# A helical minibinder against an Arthrobacter DUF7793 protein

The starting design was an 88-residue minibinder that laid its second and third helices against a DUF7793 domain-containing protein from Arthrobacter.

Target sequence: MVDSAVPIPDETATAADDCVSEPRESHAEVYQDDGHVTIVLPAGEVITGGIAAQAAKEFEGLAGTGFSPLLLELTGVESLTRTARKIFGAARNASAVAVVGSSQVDRVIANFLLGGDLPPCPTRYFSSKSDALNWLRGKAR

Starting binder: SNLSPAERRLRRELRRRVRELERRADEKLRAARAGEVPGQTEEERREAIAHLELVKPHLAEARRAARNGQLRFAARLVRLNRREANEV

Predicted starting complex, target first:
Amino acid sequence: MVDSAVPIPDETATAADDCVSEPRESHAEVYQDDGHVTIVLPAGEVITGGIAAQAAKEFEGLAGTGFSPLLLELTGVESLTRTARKIFGAARNASAVAVVGSSQVDRVIANFLLGGDLPPCPTRYFSSKSDALNWLRGKAR
Amino acid sequence: SNLSPAERRLRRELRRRVRELERRADEKLRAARAGEVPGQTEEERREAIAHLELVKPHLAEARRAARNGQLRFAARLVRLNRREANEV
């Protein structure tokens, strides 16, 4: 596919040089919450397979040998790569997944996550964290 | 709403891009449904079909957003869905 000239800056090419400092360590915040595990994806970032793998590993550690409800906050992320979506879909320790965003763009990004391979558990998108938590509580029983 | 001449040019570009992406998604969808993608496994075929079926309504949304002057939103959707259509 050849891109036509679009008058907006969507170039992703970068040049590495000596002024590159320590790489920004983009990672998800993963923590045990009251009755579920929360993953907060880094806003403004492309969620790569590396970020998803880090989040998945930490989730598995918190869920242990059992199952845990999962709150996945993707509010404000730039996008999810296909690899990242595959990693999230391969999770096996989730009893339910609530995906949270706030903008119409977040919903579109979530649609690609929800339309792909999913864990073998109920998974649903919410535009309100409180609605997501209420839903998760109903599933955790 | 009242768009500047530059914004009207951008709107035309975005709408043209959406139409191009819709054609390409339809072509890829037809090929996948027909089993005409060389080397594609059945699992990959199902995934591609499901993925492309999500792209189409998002492109329709982008077209509406551009028509309504929501050019940043439309451009964002075009960019996201171009990447998604190209990855299958």

Binder helix 2 gathered around target Phe112, with glutamates on either side reaching basic target residues. Helix 3 covered target Val105, Val108 and Ile109 and extended arginines toward the loop carrying target Glu78. All structures and binding outcomes here were computed, with no measurements behind them.

A script chose the swaps, all in the binder. Each variant was built on and compared with the best design so far, called the reference.

## The hydrophobic patch and its edges

The first variant combined L10E, H58P and R76Y. Leu10 had no steady contact, His58 lay against target Val108, Asn111 and Phe112, and Arg76 held target Glu78 and Val105. There was reason to expect much weaker binding. No reliable pose emerged, plausibly because proline disrupted helix 2 while tyrosine gave up a salt bridge.

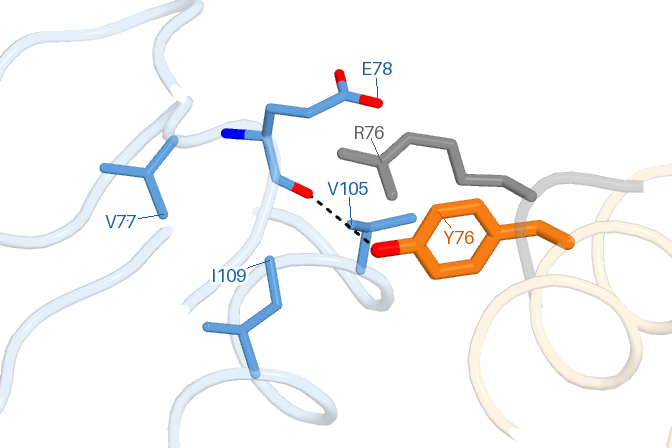
R76Y, old side chain gray and new orange, with target Val77, Glu78, Val105 and Ile109 in blue. Throughout, dashed lines are the polar contacts of just the one model drawn; a bond that most other predictions lack is treated as absent in the text.

E47K, F73L and E84D came next. Glu47 had paired with target Arg82 and Lys86, Phe73 had covered target Gln104 and Val105, and Glu84 had met target Arg85 and Phe112. Predicted binding worsened sharply. The binder could not be placed with confidence; lysine facing basic residues was a likely liability, and aspartate may have been too short.

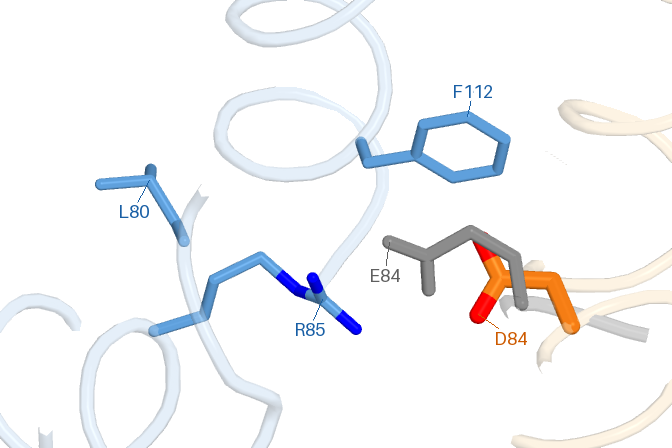
E84D laid onto the earlier pose, near target Leu80, Arg85 and Phe112.

V55I and F73L changed the valine against target Phe112 and the phenylalanine over target Gln104 and Val105. This variant was expected to bind far more tightly and became the reference. Ile55 kept the Phe112 contact, while Leu73 retained only Gln104. Binder Glu61 gained a hydrogen bond to target Gln104, and binder Glu87 one to the backbone of target Arg82. The resized side chains may have seated both helices better, though neither swap was isolated.

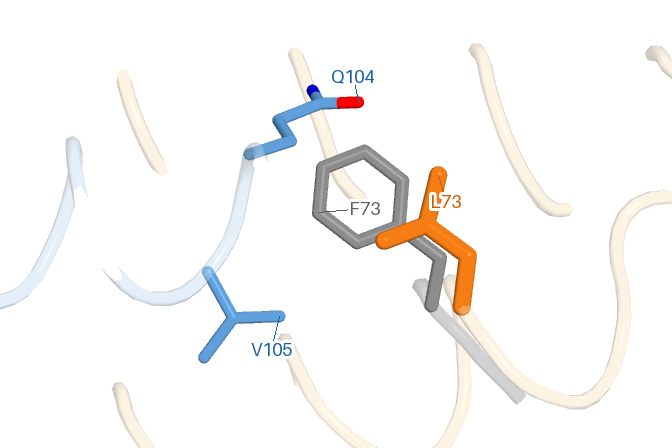
F73L beside target Gln104 and Val105.

E61A replaced a glutamate bonded to target Gln104 and Arg107, and N81E an asparagine that grazed target Phe112. The prediction suggested neither stronger nor weaker binding, so the reference stayed. Ala61 only brushed Gln104, but Glu81 rested on Phe112 and binder Arg83 paired with target Glu78, perhaps offsetting the loss.

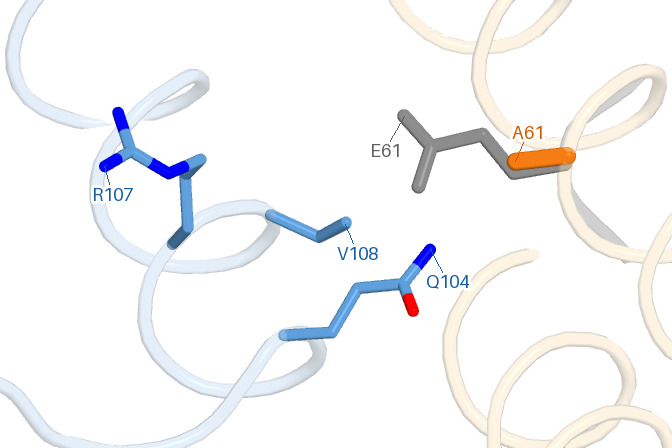
E61A beside target Gln104, Arg107 and Val108.

## The charged rim and the helical faces

E47L and E84S removed the acids paired with target Arg82, Lys86 and Arg85. Modelled binding fell steeply, and no dependable pose remained. This basic patch probably needed some countercharge.

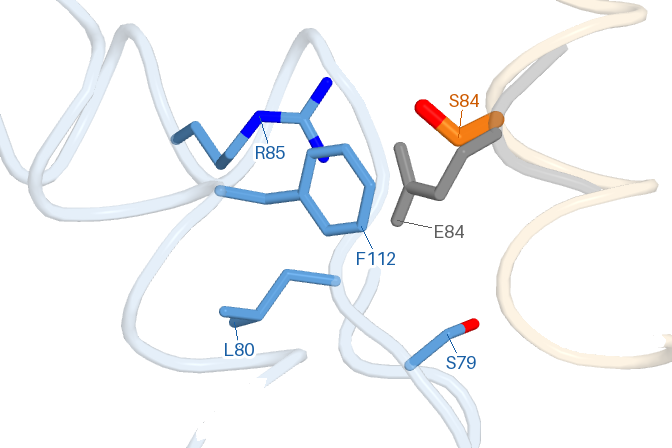
E84S laid onto the earlier pose, near target Arg85 and Phe112.

L73Y, R79E and L80P altered helix 3, where Leu73 touched target Gln104, Arg79 paired with target Glu78, and binder Leu80 covered target Val108 and Ile109. The variant was expected to bind far more weakly. Its placement was uncertain, but a mid-helix proline and an acid facing Glu78 were both plausible causes.

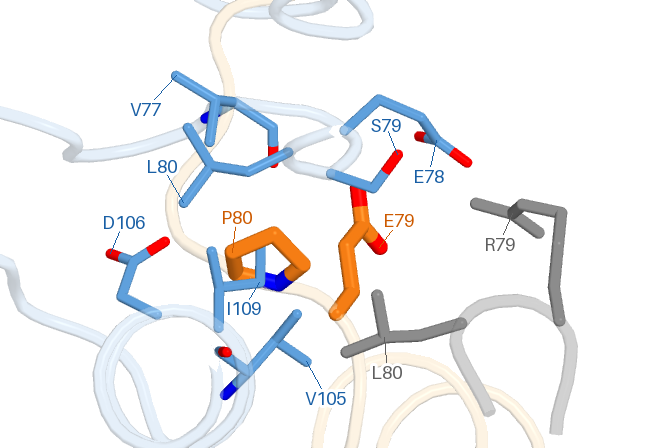
L80P and R79E laid onto the earlier pose, near target Glu78, Val105 and Ile109.

E47W and R83V replaced the partner of target Arg82 and Lys86 and an arginine hydrogen-bonded to target Ser79. The calculation pointed to much weaker binding and gave no trustworthy pose. Lysine, leucine and tryptophan at binder position 47 had now all accompanied large losses, suggesting that the acid mattered, although it was never changed alone.

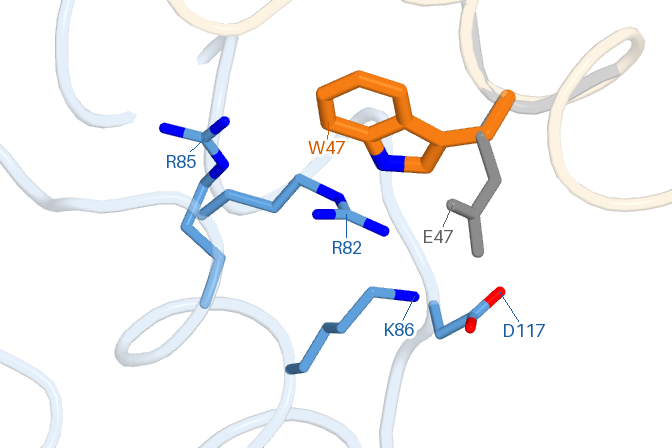
E47W laid onto the earlier pose, near target Arg82, Arg85, Lys86 and Asp117.

E61K, L80P and N81S followed. Glu61 had held target Gln104 and Arg107, binder Leu80 had covered target Val108 and Ile109, and Asn81 had skimmed target Phe112. Predicted binding dropped heavily, leaving the pose unresolved. Proline, which cannot donate a backbone hydrogen bond, may again have distorted helix 3.

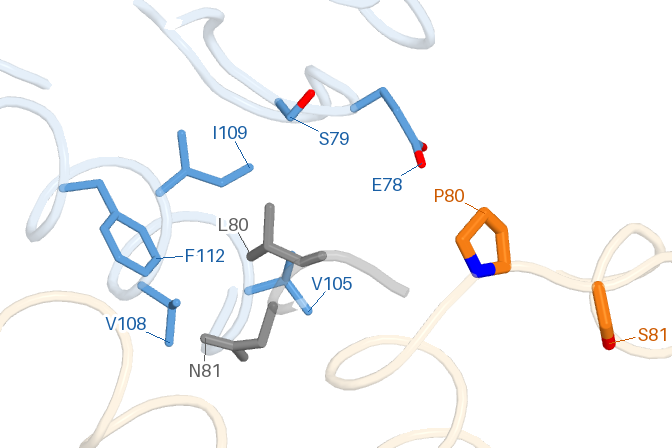
L80P and N81S laid onto the earlier pose, near target Val108, Ile109 and Phe112.

L73W, R76P and L80F changed the residues lying on target Gln104, on Glu78 and Val105, and on Val108 and Ile109, respectively. Far looser binding was expected. No convincing complex formed in the model; proline removed the side chain that gripped Glu78, and the rings may have crowded the interface.

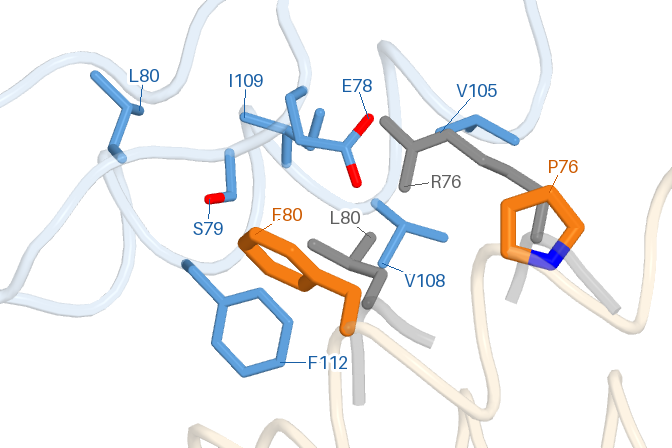
L80F and R76P laid onto the earlier pose, near target Glu78, Val105 and Ile109.

L54F, I55L and E61P altered helix 2. Leu54 had touched target Phe112 and Gly115, Ile55 target Phe112, and Glu61 target Gln104 and Arg107. There was reason to expect a large loss of binding. Without a reliable pose, the proline was the likeliest suspect, since alanine had been tolerated there.

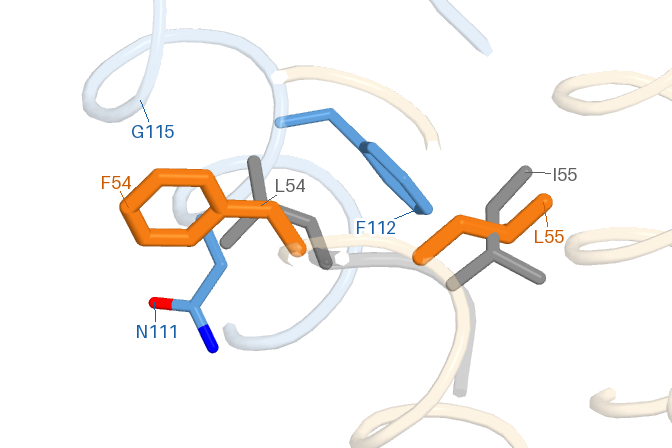
L54F and I55L laid onto the earlier pose, near target Asn111, Phe112 and Gly115.

## Between the target loop and Phe112

R72E changed a residue with no steady contact, and E84H one that paired with target Arg85 and leaned on target Phe112. Predicted binding improved, and both swaps were carried forward. Glu72 stayed out of contact, while His84 kept Phe112 and hydrogen-bonded to the backbone of target Leu80. A polar ring may have suited this spot between aromatic side chain and loop, though contacts also changed elsewhere.

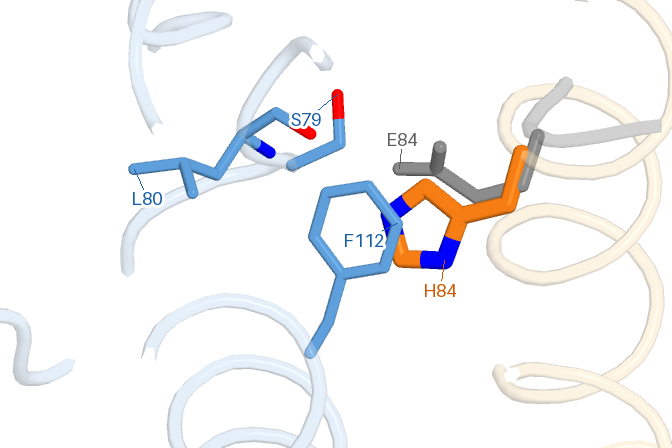
E84H near target Ser79, Leu80 and Phe112, with the old binder laid onto the new pose.

E20H, L54R and E87V came together. Glu20 had no lasting contact, Leu54 lay on target Phe112 and Gly115, and Glu87 touched target Thr81 and hydrogen-bonded to target Arg82. The variant was expected to bind much more weakly and could not be placed reliably. Arginine likely fitted the hydrophobic patch poorly, and valine offered no side-chain hydrogen bonds.

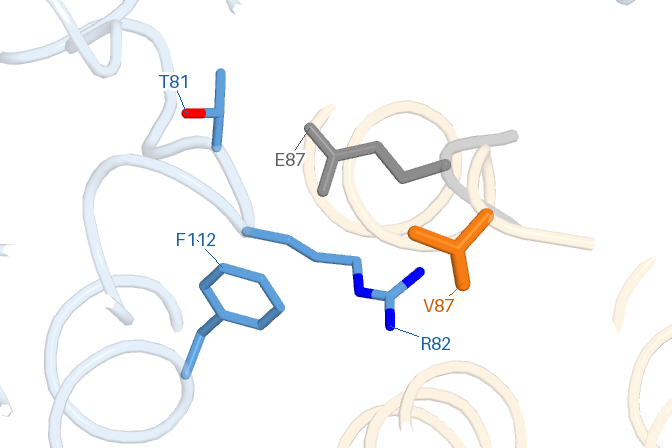
E87V laid onto the earlier pose, near target Thr81, Arg82 and Phe112.

L77M, R82K and N86L altered helix 3. Leu77 had covered target Val105 and Val108, binder Arg82 had grazed target Asp10, and Asn86 had no steady partner. The model indicated far weaker binding. The pose shifted, Met77 only brushed target Gln104 and Val108, and the other new residues made no steady contact. Flexible methionine perhaps filled the space less well than branched leucine.

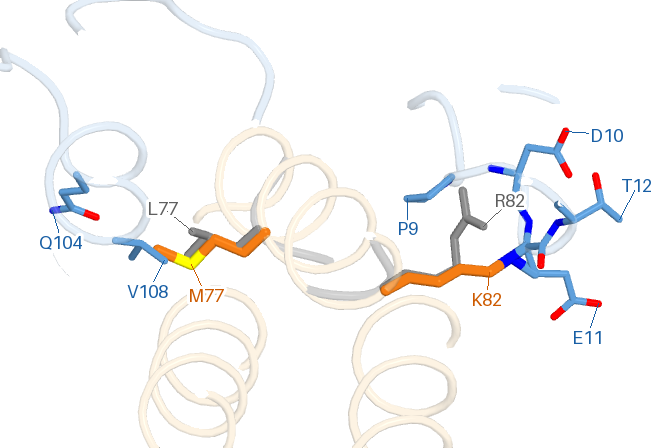
R82K and L77M near target Asp10, Gln104 and Val108, with the old binder laid onto the new pose.

H51T, P57V and N81L were combined. His51 had rested on target Arg82 and Phe112, whereas Pro57 and Asn81 had no steady contact in this reference. Computed binding improved, making this the new reference. In a shifted pose, Thr51 and Leu81 both met target Phe112, and Val57 stayed clear of the target. Extra nonpolar cover for the ring and the removal of a helical proline could each have helped.

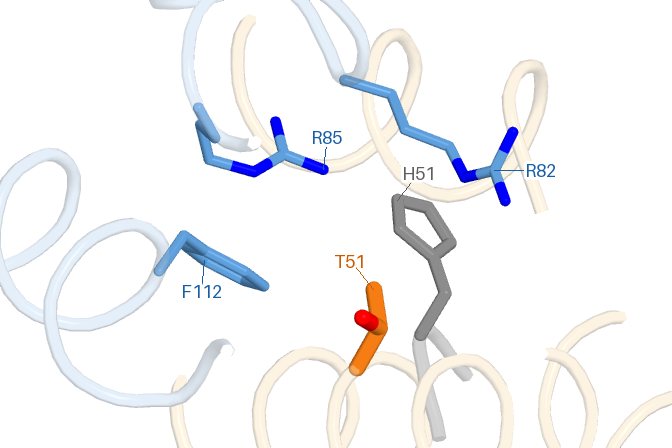
H51T beside target Arg82, Arg85 and Phe112.

## Around target Val108 and the polar flanks

E43Q replaced an acid close to target Asp117, and L77F a leucine on target Val108. The variant was expected to bind about as tightly and was not kept. Gln43 hydrogen-bonded to Asp117, and Phe77 spread over target Gln104, Val105 and Val108. These seemingly favorable contacts did not explain the lack of gain.

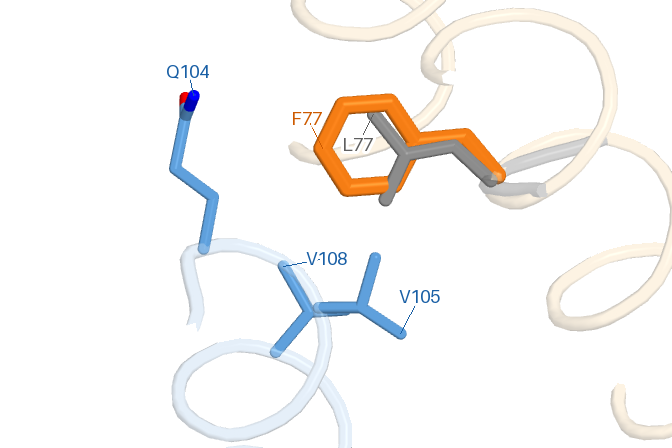
L77F beside target Gln104, Val105 and Val108.

H58E, R76Y and R83H replaced the histidine against target Val108, Asn111 and Phe112 and two arginines paired with target Glu78. There was reason to expect much weaker binding. Glu58 kept Val108 and Asn111 but lost Phe112. Tyr76 still touched Glu78 and bonded to its backbone, while His83 made no steady contact. The missing positive charges probably contributed.

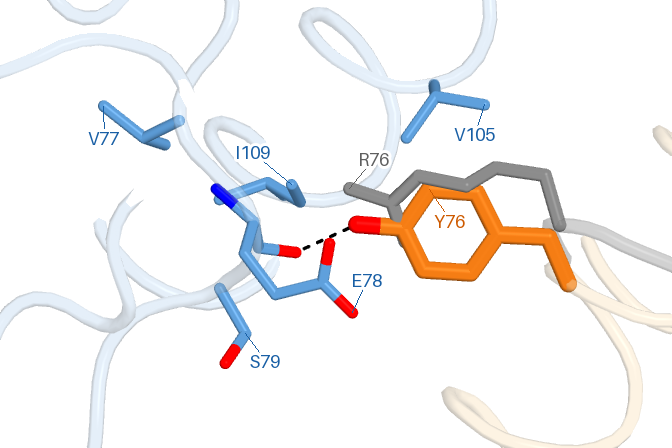
R76Y beside target Val77, Glu78, Ser79 and Val105.

E61K and E87A removed one acid bonded to target Gln104 and Arg107 and another engaging target Thr81, Arg82 and Arg85. Predicted binding worsened. Lys61 merely grazed target Val108, and Ala87 target Arg82. Since Glu61 had earlier proved replaceable, the loss of Glu87 or repulsion between lysine and target Arg107 seemed likelier causes.

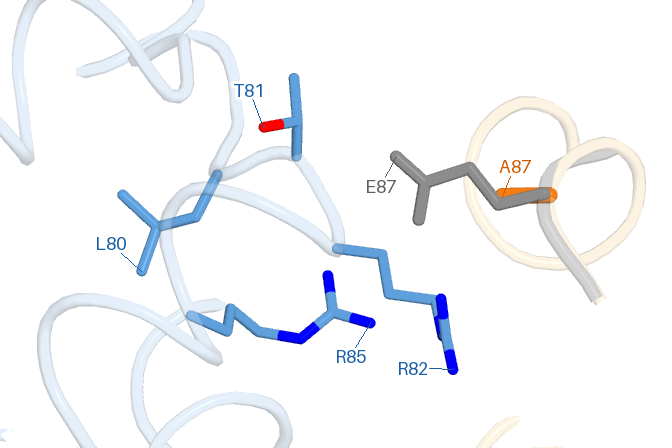
E87A beside target Thr81, Arg82 and Arg85.

E43Y and L54F changed the acid near target Asp117 and a leucine on target Phe112. About equal binding was expected, and the reference stood. Tyr43 scarcely reached Asp117. Phe54 covered target Val108, Asn111 and Phe112, but binder Thr51, Ile55 and His58 lost Phe112, so the larger ring apparently traded its neighbors' contacts for its own.

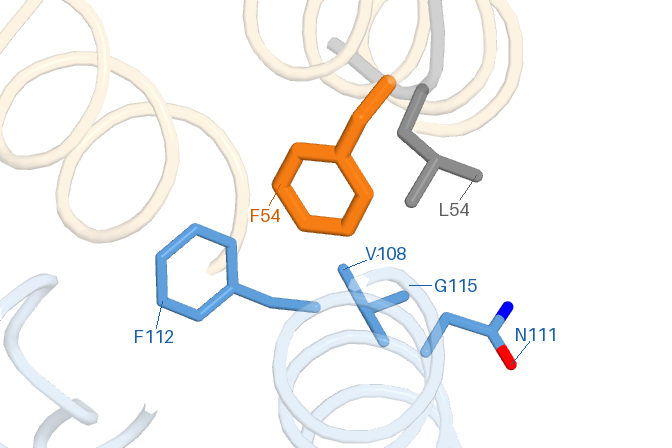
L54F beside target Val108, Asn111, Phe112 and Gly115.

H58V and R76D replaced the histidine hydrogen-bonded to target Asn111 and the arginine gripping target Val77, Glu78 and Val105. The prediction pointed to far weaker binding. Val58 still touched target Val108 and Phe112 but lost the hydrogen bond, and Asp76 only skimmed Val105. A short acid presumably could neither reach the loop backbone nor complement Glu78.

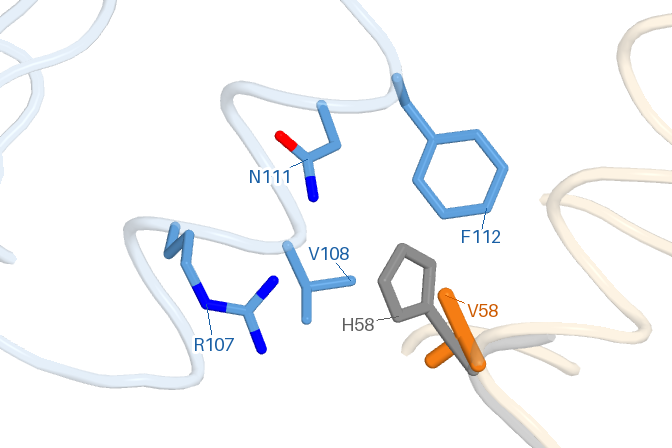
H58V beside target Arg107, Val108, Asn111 and Phe112.

## The interface as a whole

The best design carried H51T, V55I, P57V, R72E, F73L, N81L and E84H. It was predicted to bind far better than the start, with a confidently modelled interface.

Final binder: SNLSPAERRLRRELRRRVRELERRADEKLRAARAGEVPGQTEEERREAIATLELIKVHLAEARRAARNGQLELAARLVRLLRRHANEV

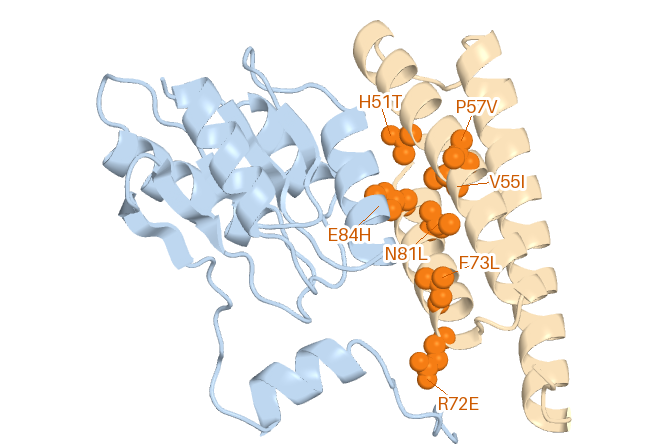
The final complex, target pale blue and binder pale orange, with side chains that differ from the start as orange spheres.

The predictions favored surrounding target Phe112 with moderately sized side chains: binder Thr51, Leu54, Ile55 and Leu81, plus His58 and His84, which also hydrogen-bonded to target Asn111 and Arg85. Leucines at binder positions 73, 77 and 80 suited the stretch from target Gln104 to Ile109. Variants with phenylalanine at 54 or 77 brought no gain.

At the rim, the predictions favored complementary charge. Binder Arg76, supported by Arg79 and Arg83, held target Glu78, while binder Glu47 and Glu87 faced target Arg82, Arg85 and Lys86. Binder positions 43 and 61 appeared more forgiving.

Because swaps always came in groups, these preferences remained inferences. The predictions favored avoiding new prolines in either contact helix, arginine at 54, and the loss or reversal of charge at 47, 76 and 87.